# Substitutions in a nanobody against an HTH cro/C1-type domain protein

The starting design was a 117-residue nanobody (VHH), modelled against an HTH cro/C1-type domain-containing protein from Gammaproteobacteria.

Target sequence: MKGFFPVQCTTTLHKIGLLVKEARLRLSIRQVDLAEQADISLRAVRHIEAGNAEGVSLRDFMMALFTLGITDRVFQSLNEDPAFTSRFLDTAGDKRVRLPKSRSEDF

Starting nanobody: QVQLQESGGGLVQAGGSLRLSCAASGSKVSSLAMGWYRQAPGKQRELVAVIVQNLIKYADSVKGRFTISRDNAKNTVYLQMDSLRPEDTAVYYCNAIDPAGGLPEYWGQGTQVTVSS

Computed backbone of the complex, before any changes:
Amino acid sequence: MKGFFPVQCTTTLHKIGLLVKEARLRLSIRQVDLAEQADISLRAVRHIEAGNAEGVSLRDFMMALFTLGITDRVFQSLNEDPAFTSRFLDTAGDKRVRLPKSRSEDF
Amino acid sequence: QVQLQESGGGLVQAGGSLRLSCAASGSKVSSLAMGWYRQAPGKQRELVAVIVQNLIKYADSVKGRFTISRDNAKNTVYLQMDSLRPEDTAVYYCNAIDPAGGLPEYWGQGTQVTVSS
């Protein structure tokens, strides 16, 4: 791989890859089966499971998680944070609050 | 705790149809991988079909003849079995798996399907 990719990001992708592989094996399906059902390439499945997903599109990544039924587990904080849910609903109502420019940009 | 109860088994002539049901309680079927397995006398238990989200997989021996589906409102998974053959004779088990591995695997008690010639 060319270019910088932080070790923490690589480690995170490796952990997600292990979760994907373990879920697939629990369902007793082959990588080709996941690729077909998720509408992604076998190469993408193999990259994701190996933790080499730096170059996998977000669309393909999300399709693999969704197809295996583990999206909520990977992004658990989005589903267990009622404060986030409240803020999400505020923006989904088509109201946007323009915050004034503040010293937070100088941090 | 998840409880699974199968129903719909019975005796049917070759070429006939049966619909198996698996009613779940204690968790939503929409959040689990739901499957059907079968075990014929003297054979190992084998996968028949599994459904999770949009993923559906069938054993090669039943493709085109069996259809797995679910009804989230009734918290129930179905196996529609068409064009039945004597070799489909087995005890059919419903099973529930958490794909993420956070819950134990759950099994029903099984329902007998017998296909006569």

Residues are numbered sequentially along each chain, not by an antibody scheme. All structures and outcomes here are model predictions, and none was tested experimentally.

The nanobody sat on a largely helical surface. Its Ala33 (CDR1) and Val52 (CDR2) rested on target Leu27. Elsewhere in CDR2, Gln53 met target Phe66 and Gly69, Leu55 lay against target Ile29, Gln37 and Thr67, and the Ile56 backbone hydrogen-bonded to target Gln37. Binder Lys57 touched target Ile29 and formed a salt bridge with target Asp33. In CDR3, Ile97 leaned on target Arg26, while Pro99 and Ala100 made backbone hydrogen bonds to target Arg26 and Arg73, respectively.

Each variant was built on the best design so far and compared with it.

## Leucine 103 to phenylalanine

The leucine 103 to phenylalanine variant had weaker predicted binding than the starting design. This CDR3 leucine had made no lasting contact with the target, and the variant could not be placed reliably, so the contacts did not explain the loss.

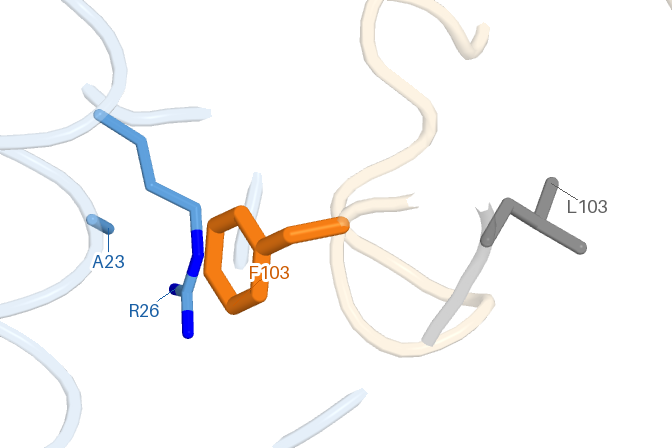
Leucine 103 to phenylalanine, overlaid on the earlier pose near target Ala23 and Arg26, with the old side chain gray, the new one orange and target residues blue. Only one of the repeated predictions is pictured each time, with dashes for its possible hydrogen bonds; the text follows the consensus of the predictions, so the two can differ.

## Glycine 101 to aspartate

Computationally, the binder carrying glycine 101 to aspartate bound less well than the starting design. The CDR3 glycine had only grazed target Arg26. A carboxylate might in principle pair with that arginine, but no dependable binding position emerged.

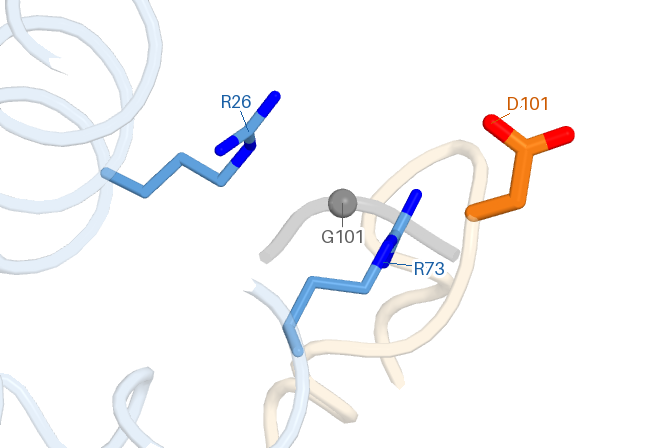
Glycine 101 to aspartate, overlaid on the earlier pose near target Arg26 and Arg73.

## Glutamine 53 to histidine, leucine 55 to lysine and proline 99 to isoleucine

Glutamine 53 to histidine, leucine 55 to lysine and proline 99 to isoleucine together gave a worse predicted binder. All three original residues had contacted the target. The substitutions put a charge beside target Ile29 and removed a ring that constrained CDR3, but the variant's placement was uncertain and none could be blamed individually.

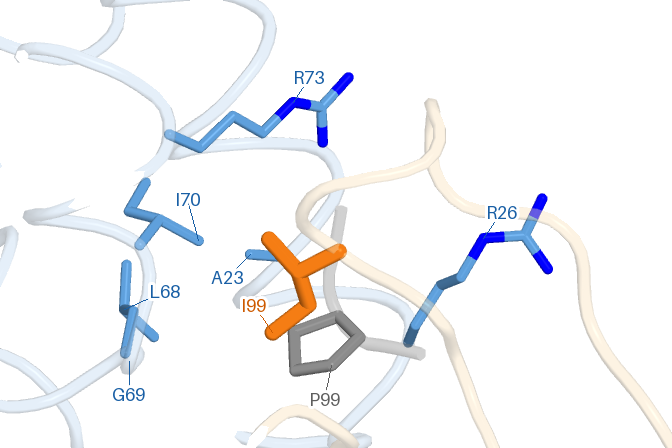
Proline 99 to isoleucine, with target Ala23, Arg26, Leu68, Gly69, Ile70 and Arg73.

## Glycine 101 to serine

In this binder, glycine 101 to serine reduced predicted binding. The glancing contact with target Arg26 gave way to an unresolved arrangement. Since serine is small and neutral, aspartate's charge was probably not the whole problem at this position.

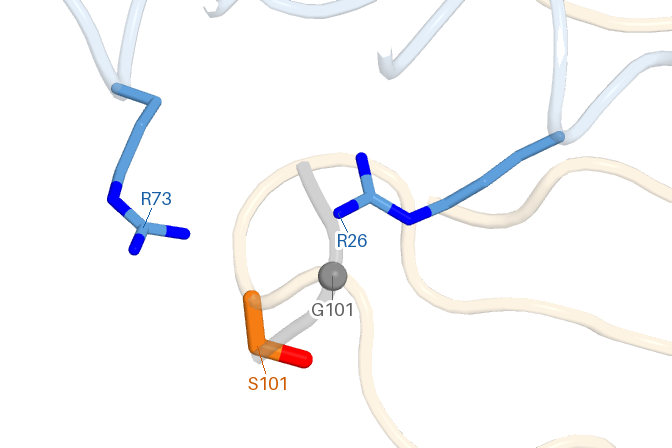
Glycine 101 to serine, overlaid on the earlier pose near target Arg26 and Arg73.

## Lysine 57 to tryptophan, alanine 100 to aspartate and glycine 102 to glutamine

Carrying lysine 57 to tryptophan, alanine 100 to aspartate and glycine 102 to glutamine, the nanobody was predicted to bind more weakly than the starting design. Tryptophan could not reproduce the salt bridge to target Asp33, and both CDR3 substitutions altered residues beside target Arg73. With no trustworthy complex, their effects could not be separated.

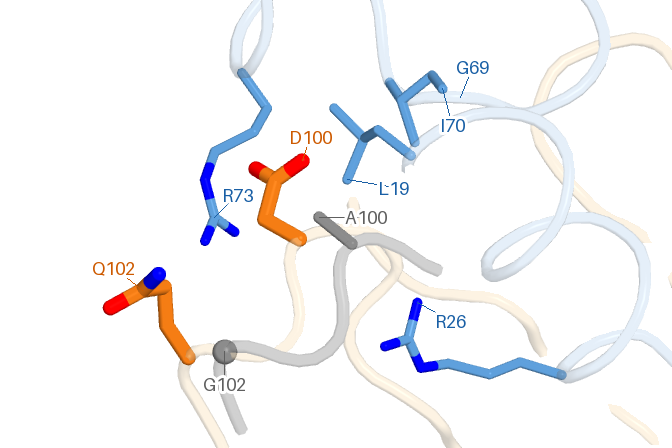
Alanine 100 to aspartate and glycine 102 to glutamine, overlaid on the earlier pose near target Leu19, Arg26, Gly69, Ile70 and Arg73.

## Alanine 100 to glutamate

Alanine 100 to glutamate rendered the modelled binder less sticky toward the target. The alanine had rested against target Arg73, yet the opposite charge produced no convincing fit. Nearby target Leu19 and Ile70 may have made this spot too hydrophobic for a carboxylate.

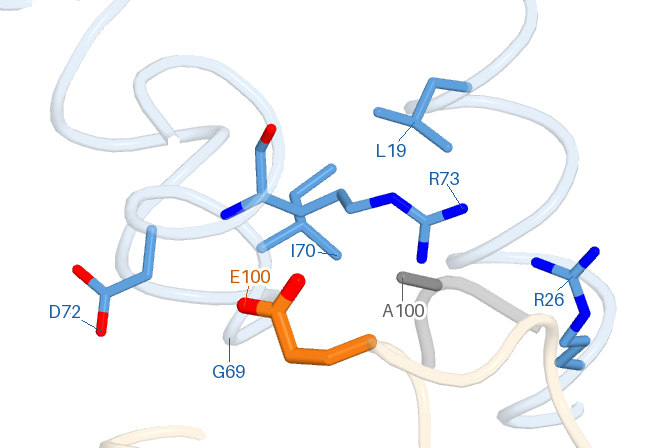
Alanine 100 to glutamate, overlaid on the earlier pose near target Leu19, Arg26, Gly69, Ile70, Asp72 and Arg73.

## Leucine 55 to phenylalanine

The leucine 55 to phenylalanine variant had predicted binding on par with the starting design. The ring met the same target residues as the leucine, Ile29, Gln37 and Thr67, while binder Ala100 lost its backbone hydrogen bond to target Arg73. This CDR2 site apparently accepted either hydrophobic side chain, and leucine stayed.

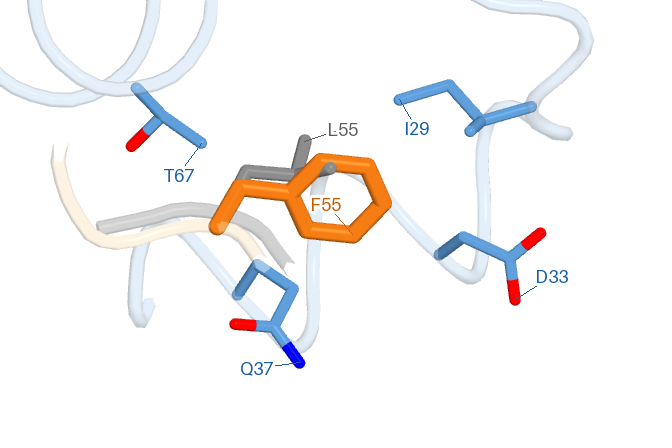
Leucine 55 to phenylalanine, with target Ile29, Asp33, Gln37 and Thr67.

## Glutamine 53 to glutamate

Computationally, the binder carrying glutamine 53 to glutamate bound comparably to the starting design. The glutamate left target Gly69 and only brushed Phe66, and binder Ala33 came off target Leu27. Meanwhile, the binder's framework residues Tyr37 and Leu47 reached target Ser28, the tyrosine through a hydrogen bond. Gains and losses may have cancelled, and the substitution was not kept.

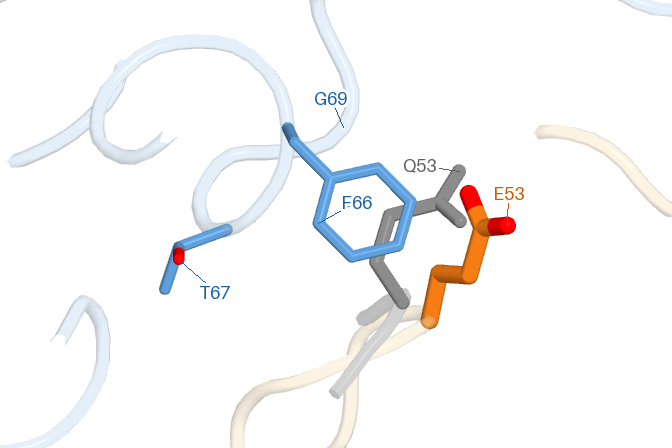
Glutamine 53 to glutamate, with target Phe66, Thr67 and Gly69.

## Glycine 101 to arginine

Glycine 101 to arginine made a worse predicted binder, with no settled position on the target. Repulsion from neighboring target Arg26 was conceivable, but could not account for the earlier losses with aspartate and serine.

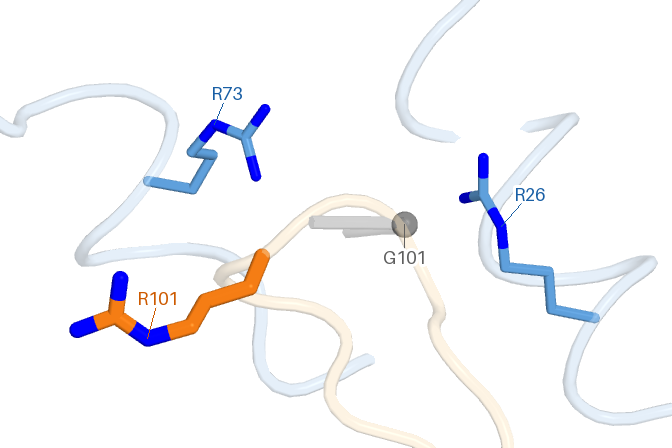
Glycine 101 to arginine, overlaid on the earlier pose near target Arg26 and Arg73.

## Glycine 101 to alanine

In this binder, glycine 101 to alanine lowered predicted binding and again left the complex poorly defined. Acidic, polar, basic and now minimal side chains had all fared worse. Given how lightly the glycine touched target Arg26, CDR3 probably needed its backbone freedom or the space it left.

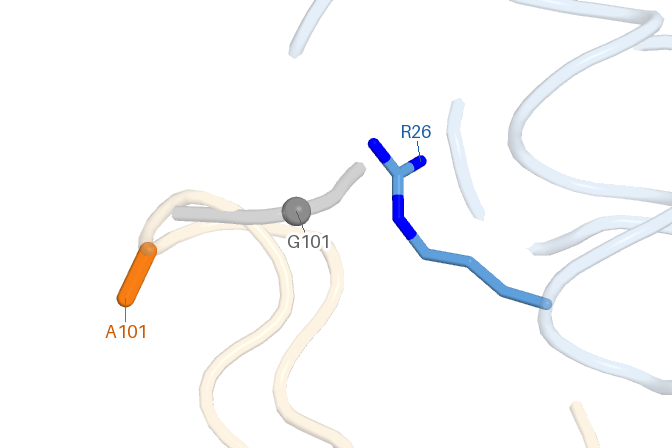
Glycine 101 to alanine, overlaid on the earlier pose near target Arg26.

## Lysine 28 to serine, proline 99 to threonine and alanine 100 to proline

Carrying lysine 28 to serine, proline 99 to threonine and alanine 100 to proline, the nanobody was expected to bind more weakly than the starting design. The CDR1 lysine had no persistent target contact, whereas the other two residues had hydrogen-bonded to target Arg26 and Arg73 through their backbones. Shifting the proline may have distorted CDR3, but the docking was inconclusive and no substitution was isolated.

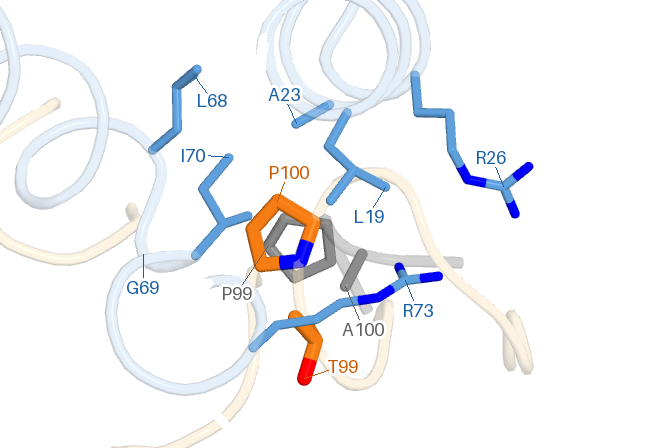
Alanine 100 to proline and proline 99 to threonine, with target Leu19, Ala23, Arg26, Leu68, Gly69, Ile70 and Arg73.

## Lysine 57 to asparagine

Lysine 57 to asparagine rendered the modelled binder far stickier toward the target, and this variant became the best design so far. The asparagine lay against target Asp33 without the lysine's salt bridge or its contact with target Ile29. Binder Tyr37 and Leu47 closed onto target Ser28, with a hydrogen bond from the tyrosine. Binder Ala33, Gln53 and Leu55 lost their contacts with target Leu27, Gly69 and Gln37, respectively.

The shorter side chain may have let the nanobody settle differently. However, similar Ser28 contacts had appeared with glutamate at binder position 53 without benefit, so they did not fully explain the gain.

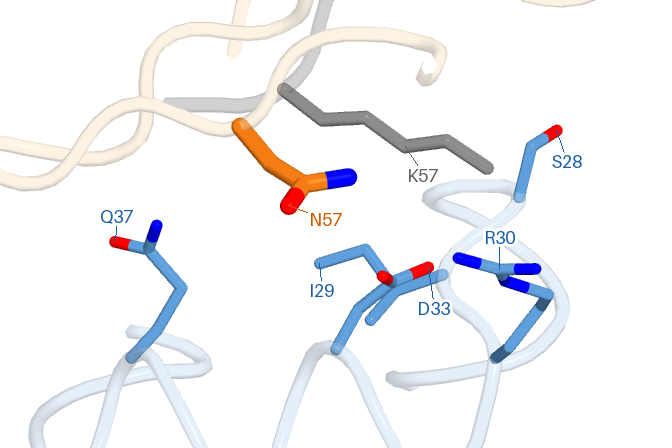
Lysine 57 to asparagine, with target Ser28, Ile29, Arg30, Asp33 and Gln37.

## Alanine 100 to serine

The alanine 100 to serine variant had weaker predicted binding than the best design so far. Serine still touched target Arg73 but lost the backbone hydrogen bond to it, while binder Asn57 gained contact with target Gln37. Like glutamate, a small polar side chain may have suited the hydrophobic surroundings poorly.

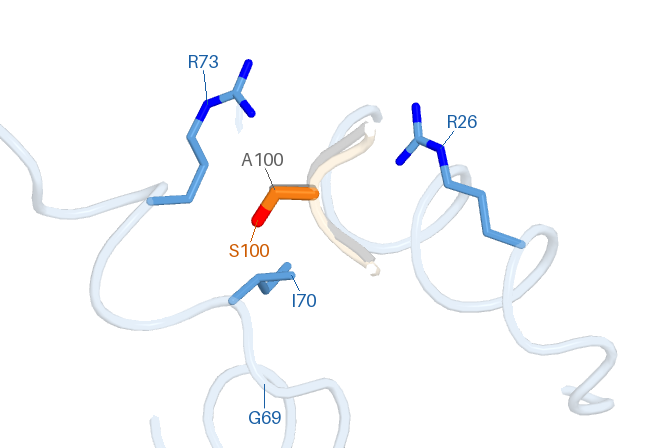
Alanine 100 to serine, with target Arg26, Gly69, Ile70 and Arg73.

## Proline 99 to methionine

Computationally, the binder carrying proline 99 to methionine bound far less well than the best design so far. Methionine reached target Ala23 and Ile70, but gave up the proline's backbone hydrogen bond to target Arg26 and its contact with target Leu27. CDR2 contacts were reshuffled, binder Asn57 left target Asp33, and binder Tyr37 no longer nestled against target Ser28. The proline ring probably held CDR3 in a useful shape, consistent with both earlier combinations that replaced it.

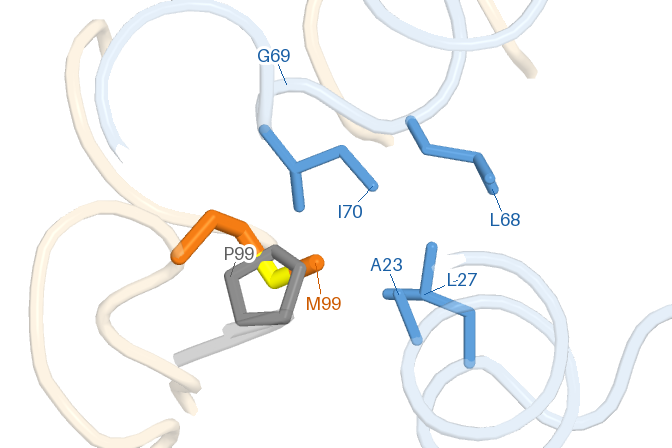
Proline 99 to methionine, with target Ala23, Leu27, Leu68, Gly69 and Ile70.

## Alanine 100 to tyrosine

Alanine 100 to tyrosine gave a better predicted binder and was carried forward alongside Asn57. Where alanine had engaged only target Arg73, tyrosine spread across target Leu19, Ile70, Arg73 and Val74. Its backbone hydrogen bond went to target Arg26 instead of Arg73, and binder Asp98 gained a salt bridge with target Arg73. The ring appeared to cover a hydrophobic patch that alanine was too small to reach and that glutamate and serine matched poorly.

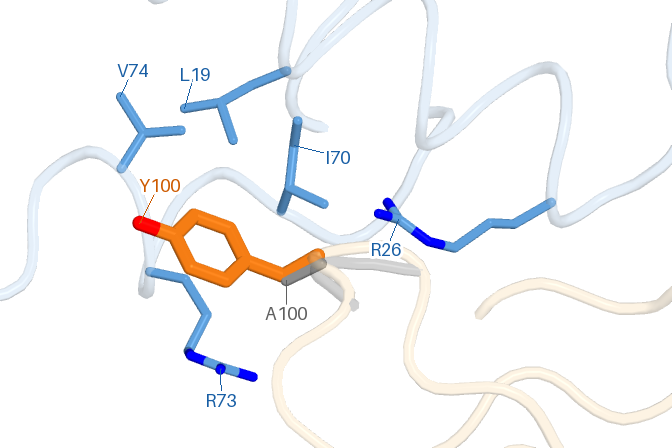
Alanine 100 to tyrosine, with target Leu19, Arg26, Ile70, Arg73 and Val74.

## Glycine 102 to tryptophan

In this binder, glycine 102 to tryptophan sharply reduced predicted binding. Tryptophan pressed against target Arg73, which the glycine had barely reached, but binder Tyr100 lost contact with target Val74. The added side chain may have strained CDR3 and unseated the tyrosine.

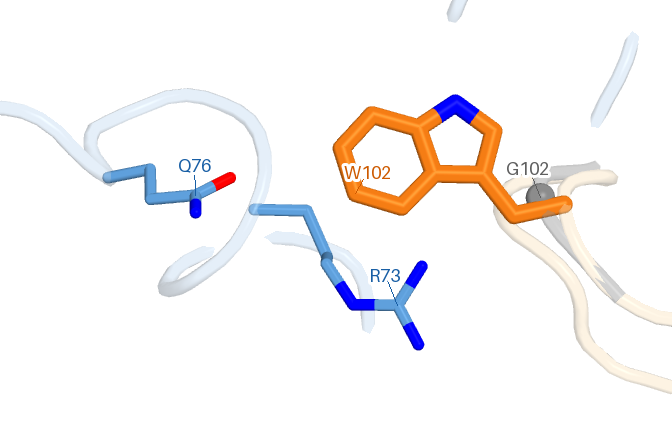
Glycine 102 to tryptophan, with target Arg73 and Gln76.

## Valine 52 to threonine, asparagine 54 to histidine and isoleucine 97 to valine

Carrying valine 52 to threonine, asparagine 54 to histidine and isoleucine 97 to valine, the nanobody was predicted to bind more strongly than the best design so far, and all three were kept. In CDR2, His54 lay against target Phe66 and Thr67, where asparagine had made no regular contact, and Thr52 retained target Leu27 but lost Leu68. In CDR3, Val97 preserved the contact with target Arg26, while Pro99 slipped off target Leu27. The histidine ring was a plausible contributor, but no variant tested it alone.

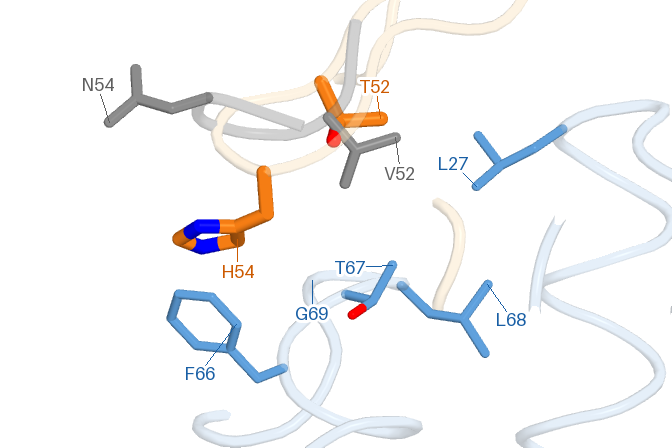
Valine 52 to threonine and asparagine 54 to histidine, with target Leu27, Phe66, Thr67, Leu68 and Gly69.

## Isoleucine 56 to arginine

Isoleucine 56 to arginine left the modelled binder about as sticky as the best design so far, and was not adopted. The backbone hydrogen bond to target Gln37 survived, and binder Asn57 gained a hydrogen bond to target Asp33. This CDR2 position bound through its main chain, which probably explains why the side chain mattered little.

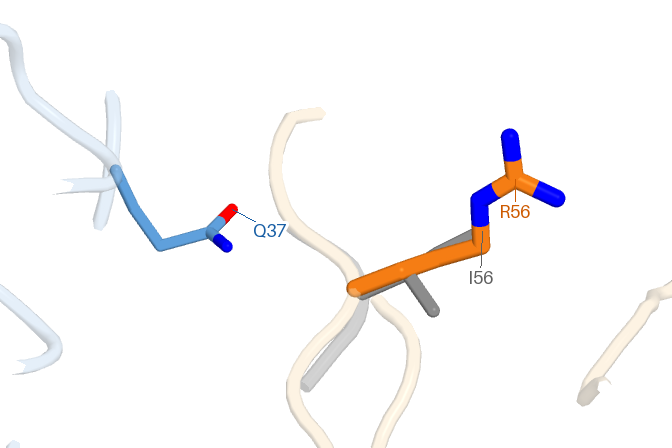
Isoleucine 56 to arginine, with target Gln37.

## The final design

The best design overall combined Thr52, His54, Asn57, Val97 and Tyr100. It was predicted to bind far better than the starting nanobody, with a confidently modelled interface.

Final nanobody: QVQLQESGGGLVQAGGSLRLSCAASGSKVSSLAMGWYRQAPGKQRELVAVITQHLINYADSVKGRFTISRDNAKNTVYLQMDSLRPEDTAVYYCNAVDPYGGLPEYWGQGTQVTVSS

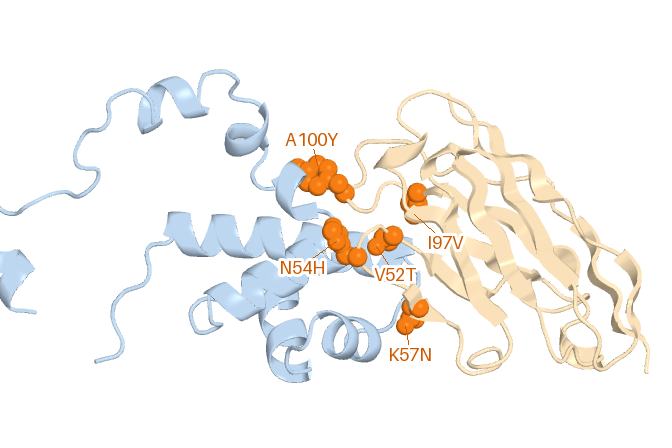
The final complex, with the target pale blue, the binder pale orange and side chains that differ from the start as orange spheres.

## What the predictions favored

In CDR3, the predictions favored a large aromatic side chain, tyrosine, at binder position 100, covering target Leu19, Ile70, Arg73 and Val74. Binder Pro99 and Tyr100 held target Arg26 through backbone hydrogen bonds, Val97 rested against it, and Asp98 supplied the charge partner for target Arg73.

In CDR2, they favored the short, neutral asparagine over lysine at position 57, beside target Ile29 and Asp33. Leucine or phenylalanine served at binder position 55, against target Gln37 and Thr67, and position 56 contributed mainly its backbone. Binder His54 met target Phe66 and Thr67, and Val50 and Thr52 covered target Leu27, though the histidine, threonine and Val97 were supported only as a group. The framework also took part, with Tyr37 and Leu47 on target Ser28 and Asp60 forming a salt bridge with target Arg30.

The predictions argued against replacing binder Pro99 or Gly101, adding bulk at positions 102 or 103, and putting an acidic or small polar residue at position 100. Near this target's arginines, they favored preserving the CDR3 backbone and covering the hydrophobic patch over adding opposite charges.